# A minibinder against a Streptomyces DUF5753 protein

The target was a DUF5753 domain-containing protein from Streptomyces.

Target sequence: MGLYGNHNIHGLLQTSEYARALFEMRRPSYSQDEVERVLAARMARQAVFERSPAPALSFVQEEVTLRRPIGGTMVLRRQLERLLDVGQLRNVEIQVMPANREDHAGMGGGVEVLKFEDGTAVGRSDGAFAGRPVSDPKQLRILELRSGMIRAQALAPRESLAFIEQLLGET

Starting binder sequence: MKKRLVRIVITFPDDEEEQSEMIDFVFDLLIYLMSVAEKLSAKFYEEDGKLKVVIKAEFEEEQ

Folding the sequences together gives this model.
């Protein structure tokens, strides 16, 4: 599963504090009951990390998403610590796309591809296919290629975790 | 071993904002189902000018 987001930290990687801050910023506003329900749903899907066998998960996060203090500085710090923890899992790769990459494959928008055990897949991208999700093999190959180029242009996983550790040292 | 099969077909609205929100919801649902279903697949397709998804999930039941 190749996951690239350029607006916020990916929902699978979010702490409950970070996710709550996002939901509370939504307009039109959620009621308090709605916040609790969507937060519970956001946290429940993270059970995918505990599945046996665990799926391979690859995340690429834009540097700006790691610096934006959603929920405040302390919430962001704990969120960055969560990334380091998740990045230690053998089935998870976390990569950072540095802000100084002027021309990279992700400039056309985020890419998300979900692969199923039967070999089929679904994908979406903000910048391709008019934003429509796709299941056609030809269109999926385009998204897979873009996902691979994004991963190749990002910092390597070890360098990315070191970058996140550096950010924690700055704040 | 007894299995429970679920098939869901969703037709997306034509309104761009509503469609986008439902696509986000479906992707979140698929991620959740990956954590609980024994087998999962999904396919987006177009029928009569409307976007649709079929989701097939298999769950294991105790017998």
């Amino acid at each position: 599963m190749g996951l690239y987001g350029n607006h916020n930290i990916h929902g699978l990687l979010q702490t409950s504090e970070y996710a709550r801050a996002l939901f509370e910023m939504r307009r039109p506003s959620y009621s308090q009951d709605e916040v609790e329900r969507v937060l519970a749903a956001r946290m429940a899907r993270q059970a995918v990390f505990e599945r046996s066998p665990a799926p391979a998960l690859s995340f690429v996060q834009e540097e700006v998403t790691l610096r934006r203090p959603i929920g405040g500085t302390m919430v962001l710090r704990r969120q960055l610590e969560r990334l380091l923890d998740v990045g230690q899992l053998r089935n998870v790769e976390i990569q950072v796309m540095p802000a100084n990459r002027e021309d990279h494959a992700g400039m056309g928008g985020g890419v998300e591809v979900l692969k199923f055990e039967d070999g089929t897949a679904v994908g979406r991208s903000d910048g391709a296919f008019a934003g429509r999700p796709v299941s056609d093999p030809k269109q999926l190959r385009i998204l897979e290629l873009r996902s691979g180029m994004i991963r190749a242009q990002a910092l390597a996983p070890r360098e990315s975790l070191a970058f996140i550790e550096q950010l924690l040292g700055e704040t | 071993m007894k299995k429970r099969l679920v098939r869901i077909v969703i037709t997306f609205p034509d309104d761009e904002e509503e469609q986008s929100e439902m696509i986000d919801f479906v992707f979140d649902l698929l991620i959740y189902l990956m954590s609980v279903a024994e087998k999962l697949s999904a396919k987006f397709y177009e029928e009569d000018g409307k976007l649709k998804v079929v989701i097939k999930a298999e769950f294991e039941e105790e017998q």

All structures and binding outcomes here were computed, and none was measured.

## The first helix and second strand

The first mutant combined Ile23Arg and Phe27Val in the binder's first helix with Leu40Ile in its second strand. The model suggested that these left affinity far lower than at the start. Originally, Phe27 lay against target Glu112, Leu114, Val122, Gly123, Arg124 and Pro133, while Ile23 met target Pro133 and Leu40 met target Phe116. The mutant could not be placed reliably. Valine probably could not cover the ring's broad footprint, though the other substitutions may have contributed.

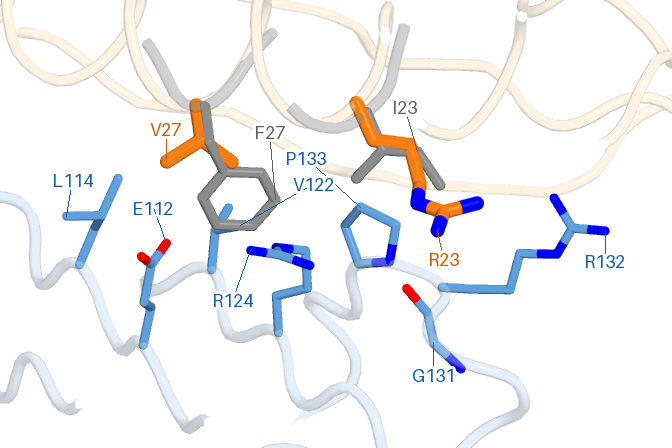
Phe27Val and Ile23Arg, with old side chains in gray, new ones in orange, and target residues including Leu114, Val122 and Pro133 in blue. These views use one predicted model apiece and draw its polar contacts as dashes; a bond that most other predictions lack is treated as absent in the text.

When introduced into the starting binder, Asp28Glu, Met34Leu and Glu38Gln had essentially no effect on predicted binding. Glu28 kept the aspartate's salt bridges to target Arg42 and Arg45. Further along the helix, Leu34 rested on target Phe116, whereas methionine had touched target Met1 and made a backbone hydrogen bond to target Arg51. Strand position 38 remained peripheral. The starting design stayed the current lead.

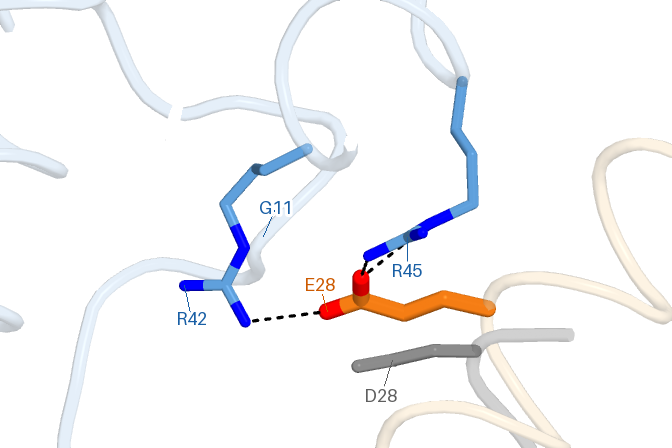
Asp28Glu beside target Gly11, Arg42 and Arg45.

Following Met34Ala in the helix and Ala42Val in the second strand, the binder was predicted to bind far more weakly. No dependable complex emerged. Ala42 had sat against target Phe116, so a branched valine may have crowded a close fit, although its effect could not be separated from that of shortening binder Met34.

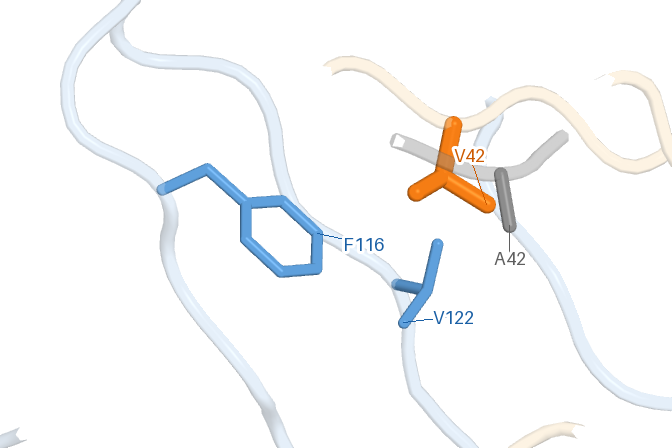
Ala42Val with target Phe116 and Val122.

Asp24Gly, Leu40Phe and Glu46Arg made a much worse binder in the prediction, with no trustworthy bound position. In the current lead, helix residue Asp24 paired with target Arg124, and strand residue Glu46 with target Arg132. Glycine removed one charge and could have loosened the helix, while arginine reversed the other. Phe40 may also have been too bulky for leucine's place against target Phe116.

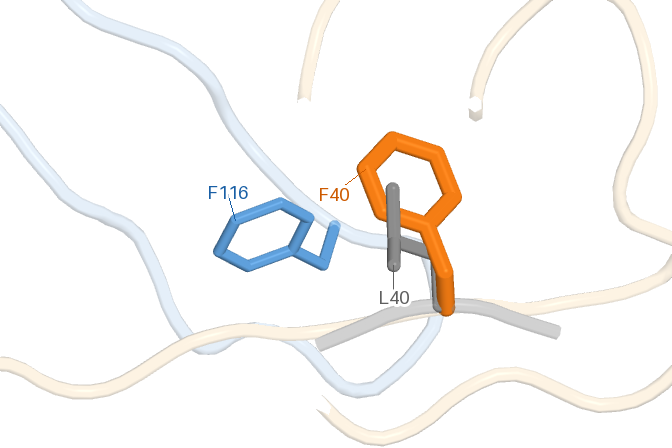
Leu40Phe next to target Phe116.

## The middle of the helix and the neighbouring strands

After Phe27Arg and Leu30Tyr, the computed affinity was far lower. The original side chains had both rested on target Leu114, but the mutant settled in a different pose. Arg27 only grazed target Leu145, while Tyr30 lay against target Ala105, Met149 and Gln153, hydrogen bonding to the Ala105 backbone and to Gln153. These contacts apparently could not replace the original hydrophobic packing.

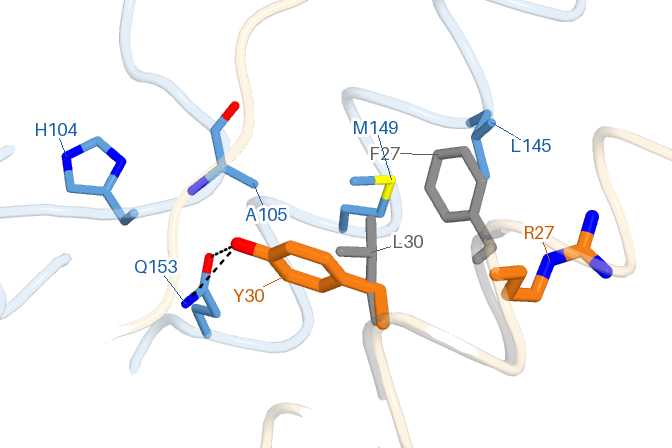
Phe27Arg and Leu30Tyr near target Ala105, Leu145, Met149 and Gln153, with the old binder laid onto the new pose.

Predicted affinity after Phe27His, Met34Glu and Glu38Arg was sharply reduced, and the binding geometry was uncertain. Histidine kept a ring at binder position 27, but a smaller, more polar one, plausibly a poor match for target Leu114, Val122 and Pro133. The mutant also put a charge where Met34 had met target Met1 and reversed another at the rim, so no single cause was established.

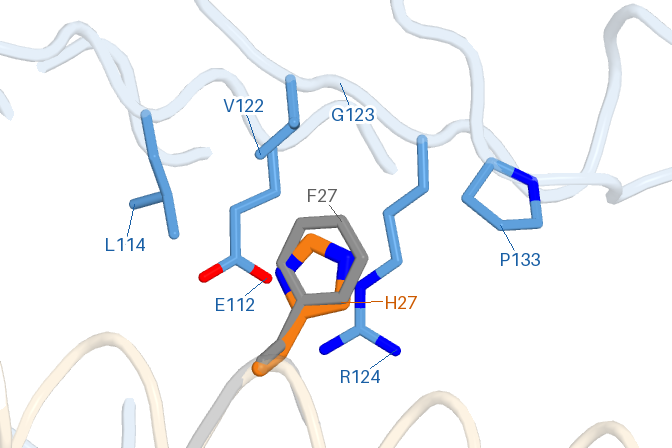
Phe27His laid onto the earlier design's pose, among target Glu112, Leu114, Val122, Arg124 and Pro133.

The model suggested that Asp24Glu and Leu51Met left affinity about where it was. On the binder's third strand, methionine took over leucine's contact with target Pro133, one flexible hydrophobic group standing in for another. Glu24 lost the salt bridge to target Arg124, and binder Asp28 lost its bridge to target Arg42, so neither pairing seemed indispensable. The substitutions were not retained.

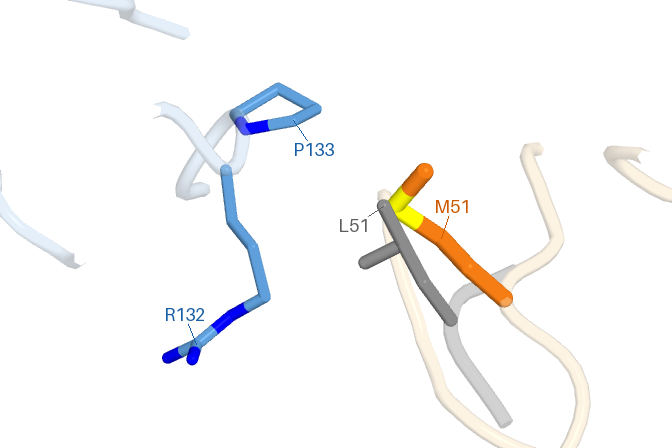
Leu51Met beside target Arg132 and Pro133.

When introduced together into the second strand, Glu38Ala, Leu40Phe and Phe44His severely impaired modelled binding, leaving no credible complex to inspect. Phe44 had covered target Val122 and Pro133 and made a backbone hydrogen bond to target Ser135. Histidine could in principle keep that bond but would offer less hydrophobic surface. Leu40Phe, facing target Phe116, was again a suspect, while Glu38 had little contact to lose.

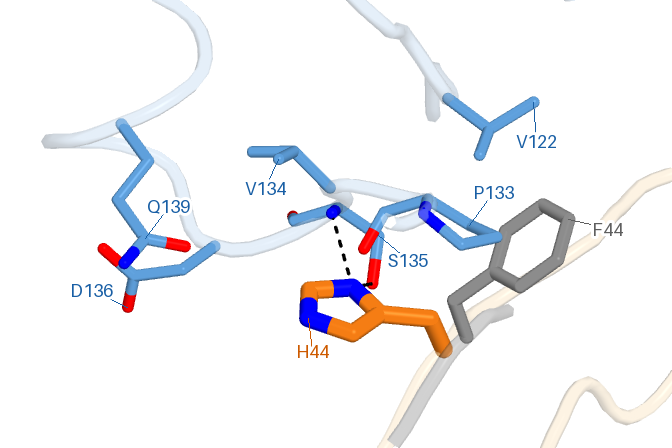
Phe44His with target Val122, Pro133 and Ser135.

## Along the helix, facing target Arg45 and Val48

Following Asp28Glu and Lys43Arg, the binder was expected to bind more strongly. The longer Glu28 maintained the salt bridges to target Arg42 and Arg45 and also reached target Gly11. On the second strand, Arg43 settled against target Ser135, which lysine had only brushed. Binder Glu21, Ile23 and Phe25 gained contacts with target Arg26, Arg124 and Arg45, respectively, while some were lost further down the helix. Asp28Glu had earlier appeared in a neutral mutant, so it could not take sole credit. This pair was carried forward as the current lead.

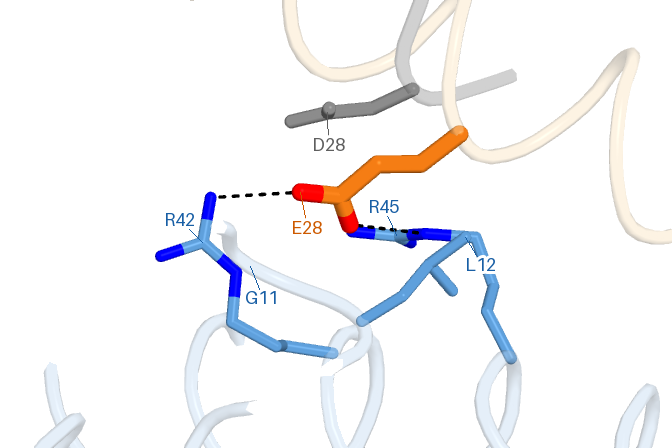
Asp28Glu among target Gly11, Leu12, Arg42 and Arg45.

Phe25Tyr, Phe27Asn and Phe44Met gave a far worse predicted binder than the new lead, and no convincing docked arrangement. Tyrosine merely added a hydroxyl to the ring lying on target Arg45. The likelier damage came from removing the rings at binder positions 27 and 44, which had jointly covered target Val122 and Pro133.

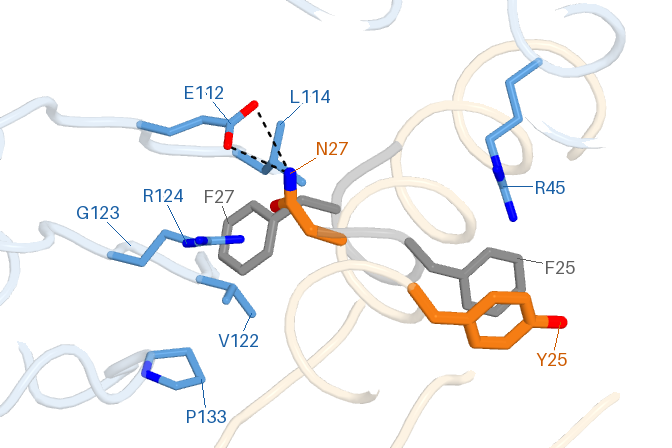
Phe27Asn and Phe25Tyr with target Arg45, Leu114, Val122 and Pro133.

After Met34Ile and Ser35Glu, late in the helix, the modelled affinity was much lower. Ile34 scarcely reached target Pro55, which methionine had contacted in the current lead. Glu35 kept serine's contact with target Val48 but lost target Arg51, forming no salt bridge despite the opposite charges. The recently gained contacts of binder Glu21, Ile23 and Glu28 also disappeared. A beta-branched side chain or the larger glutamate may have shifted the whole helix.

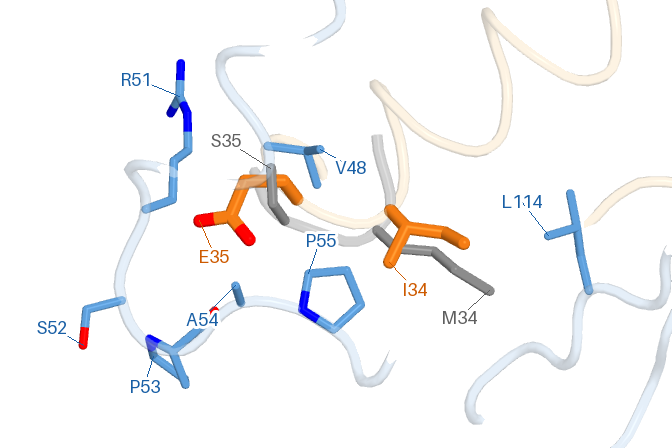
Ser35Glu and Met34Ile near target Val48, Arg51 and Pro55.

Computed affinity after Ile23Leu and the reversion Glu28Asp was reduced. Leu23 held on to target Pro133 but lost target Arg124. The shorter Asp28 still paired with target Arg45 but no longer engaged target Gly11 or Arg42, and binder Glu21, Phe25 and Ile31 lost contacts too. This was consistent with glutamate's reach being useful, though the change at position 23 could also have been responsible.

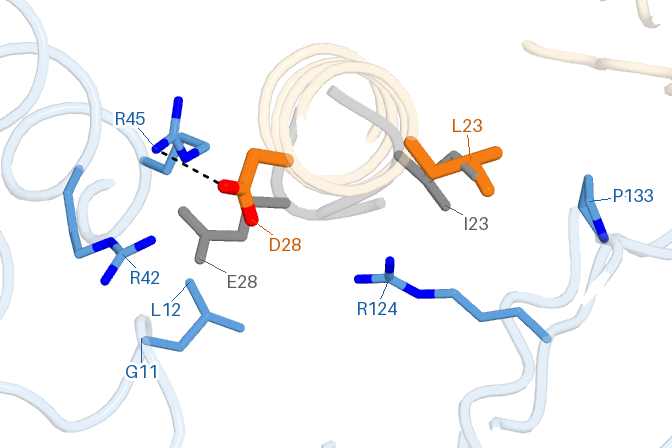
Glu28Asp and Ile23Leu with target Gly11, Arg42, Arg45, Arg124 and Pro133.

## The helix's early turns

The model suggested that Glu17Gln, Gln19Met and Phe25Asp left affinity higher than before. Glu17 had made no steady contact, whereas neutral Gln17 hydrogen bonded to the backbone of target Arg27. Asp25 stayed against target Arg45, as phenylalanine had, and added a salt bridge. Met19, like the glutamine before it, hardly touched target Arg132, and binder Ile31 picked up target Val48. The new polar contacts offered the simplest explanation, although none was tested alone. All three substitutions joined the current lead.

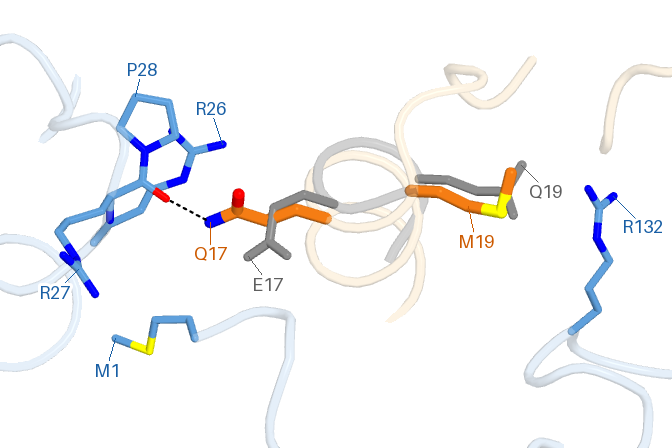
Glu17Gln and Gln19Met with target Arg26, Arg27, Pro28 and Arg132.

## The helix's later turns and the third strand

When introduced into this lead, Tyr32Ile, Met34Val and Leu51Trp greatly impaired predicted binding. Ile32 contacted target Arg45 in place of tyrosine's partners, target Ala47 and Val48. Val34 kept target Phe116 but exchanged target Pro55 and Leu114 for Met1. Trp51 left target Pro133 for Arg132, whose salt bridge to binder Glu46 was lost. The bulky indole may have disrupted that pair, and beta-branching in the helix may have added to the cost.

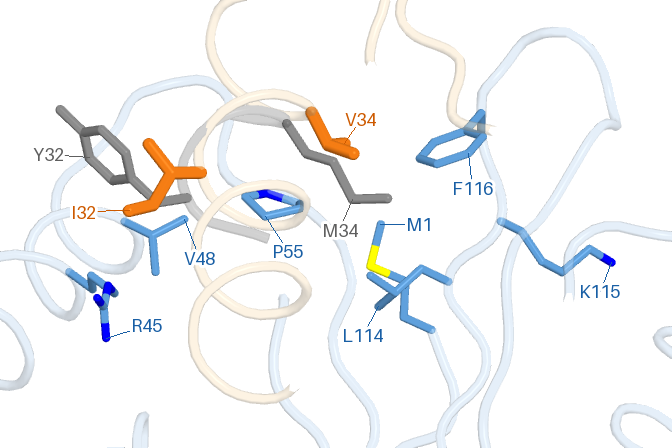
Met34Val and Tyr32Ile among target Met1, Arg45, Val48, Pro55 and Phe116.

Following Phe27Gln, Tyr32Val and Leu51Glu, the binder was predicted to bind more weakly. Gln27 only skimmed the patch that phenylalanine had covered, and Val32 met target Arg45 instead of Ala47 and Val48. Glu51 stayed on target Pro133 and paired with target Arg132, but binder Glu46 lost that same partner. New polar links, from binder Ser20 to target Arg124 and binder Asp25 to target Arg42, apparently did not make up for the lost aromatic packing.

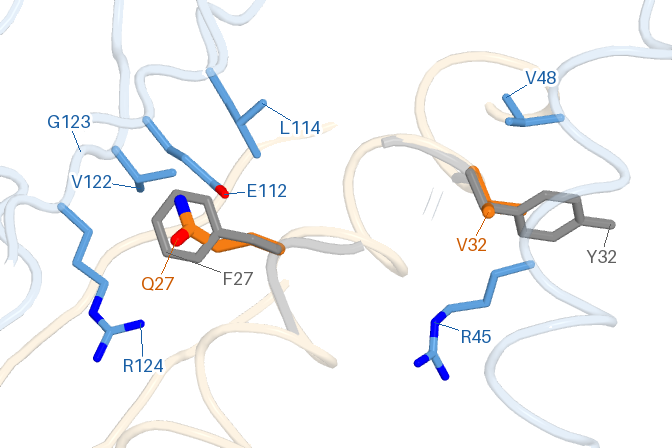
Phe27Gln and Tyr32Val with target Arg45, Val48, Glu112, Leu114 and Arg124.

Asp24Ser and Met34Ser brought no appreciable change in modelled binding. Ser24 replaced the salt bridge to target Arg124 with a hydrogen bond, and binder Asp25 gained a bridge to target Arg42. Ser34 gave up methionine's packing against target Pro55, Leu114 and Phe116. Either that packing mattered little or it was compensated, which cautioned against blaming earlier losses simply on the missing methionine. The current lead was kept.

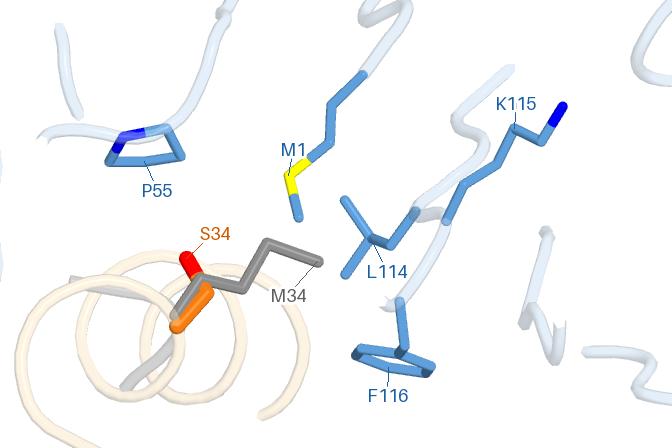
Met34Ser near target Met1, Pro55, Leu114 and Phe116.

## The whole interface

The best design overall carried Glu17Gln, Gln19Met, Phe25Asp, Asp28Glu and Lys43Arg. It was predicted to bind far better than the start, with a confidently modelled interface.

Final binder sequence: MKKRLVRIVITFPDDEQEMSEMIDDVFELLIYLMSVAEKLSARFYEEDGKLKVVIKAEFEEEQ

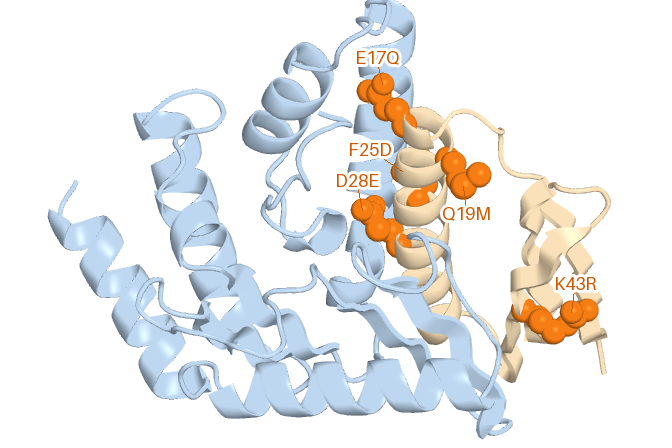
The final complex, with the target in pale blue, the binder in pale orange and side chains that differ from the start as orange spheres.

The predictions favored a hydrophobic centre built around binder Phe27, spread over target Leu114, Val122 and Pro133. Every mutant that replaced it fared worse, though always alongside other substitutions. Around it, binder Ile23, Phe44 and Leu51 gathered on target Pro133, Leu30 and Ile31 on target Leu114, Tyr32 on target Ala47 and Val48, and Leu40 and the small Ala42 on target Phe116.

At the edges, the predictions favored acidic side chains facing the target's arginines: binder Asp25 and Glu28 at the Arg42 and Arg45 patch, Glu21 at Arg26, and Glu46 at Arg132. Binder Gln17, bonding to the target backbone, and Arg43 also accompanied gains. There was some latitude, with glutamate or serine tolerated at binder position 24, leucine or serine at 34, and methionine at 51.

On the evidence of these combined substitutions, the predictions favored avoiding smaller or polar replacements for binder Phe27 and Phe44, extra bulk at 40, 42 or 51, beta-branched residues at 32 or 34, glutamate at 35, and a positive charge at 46.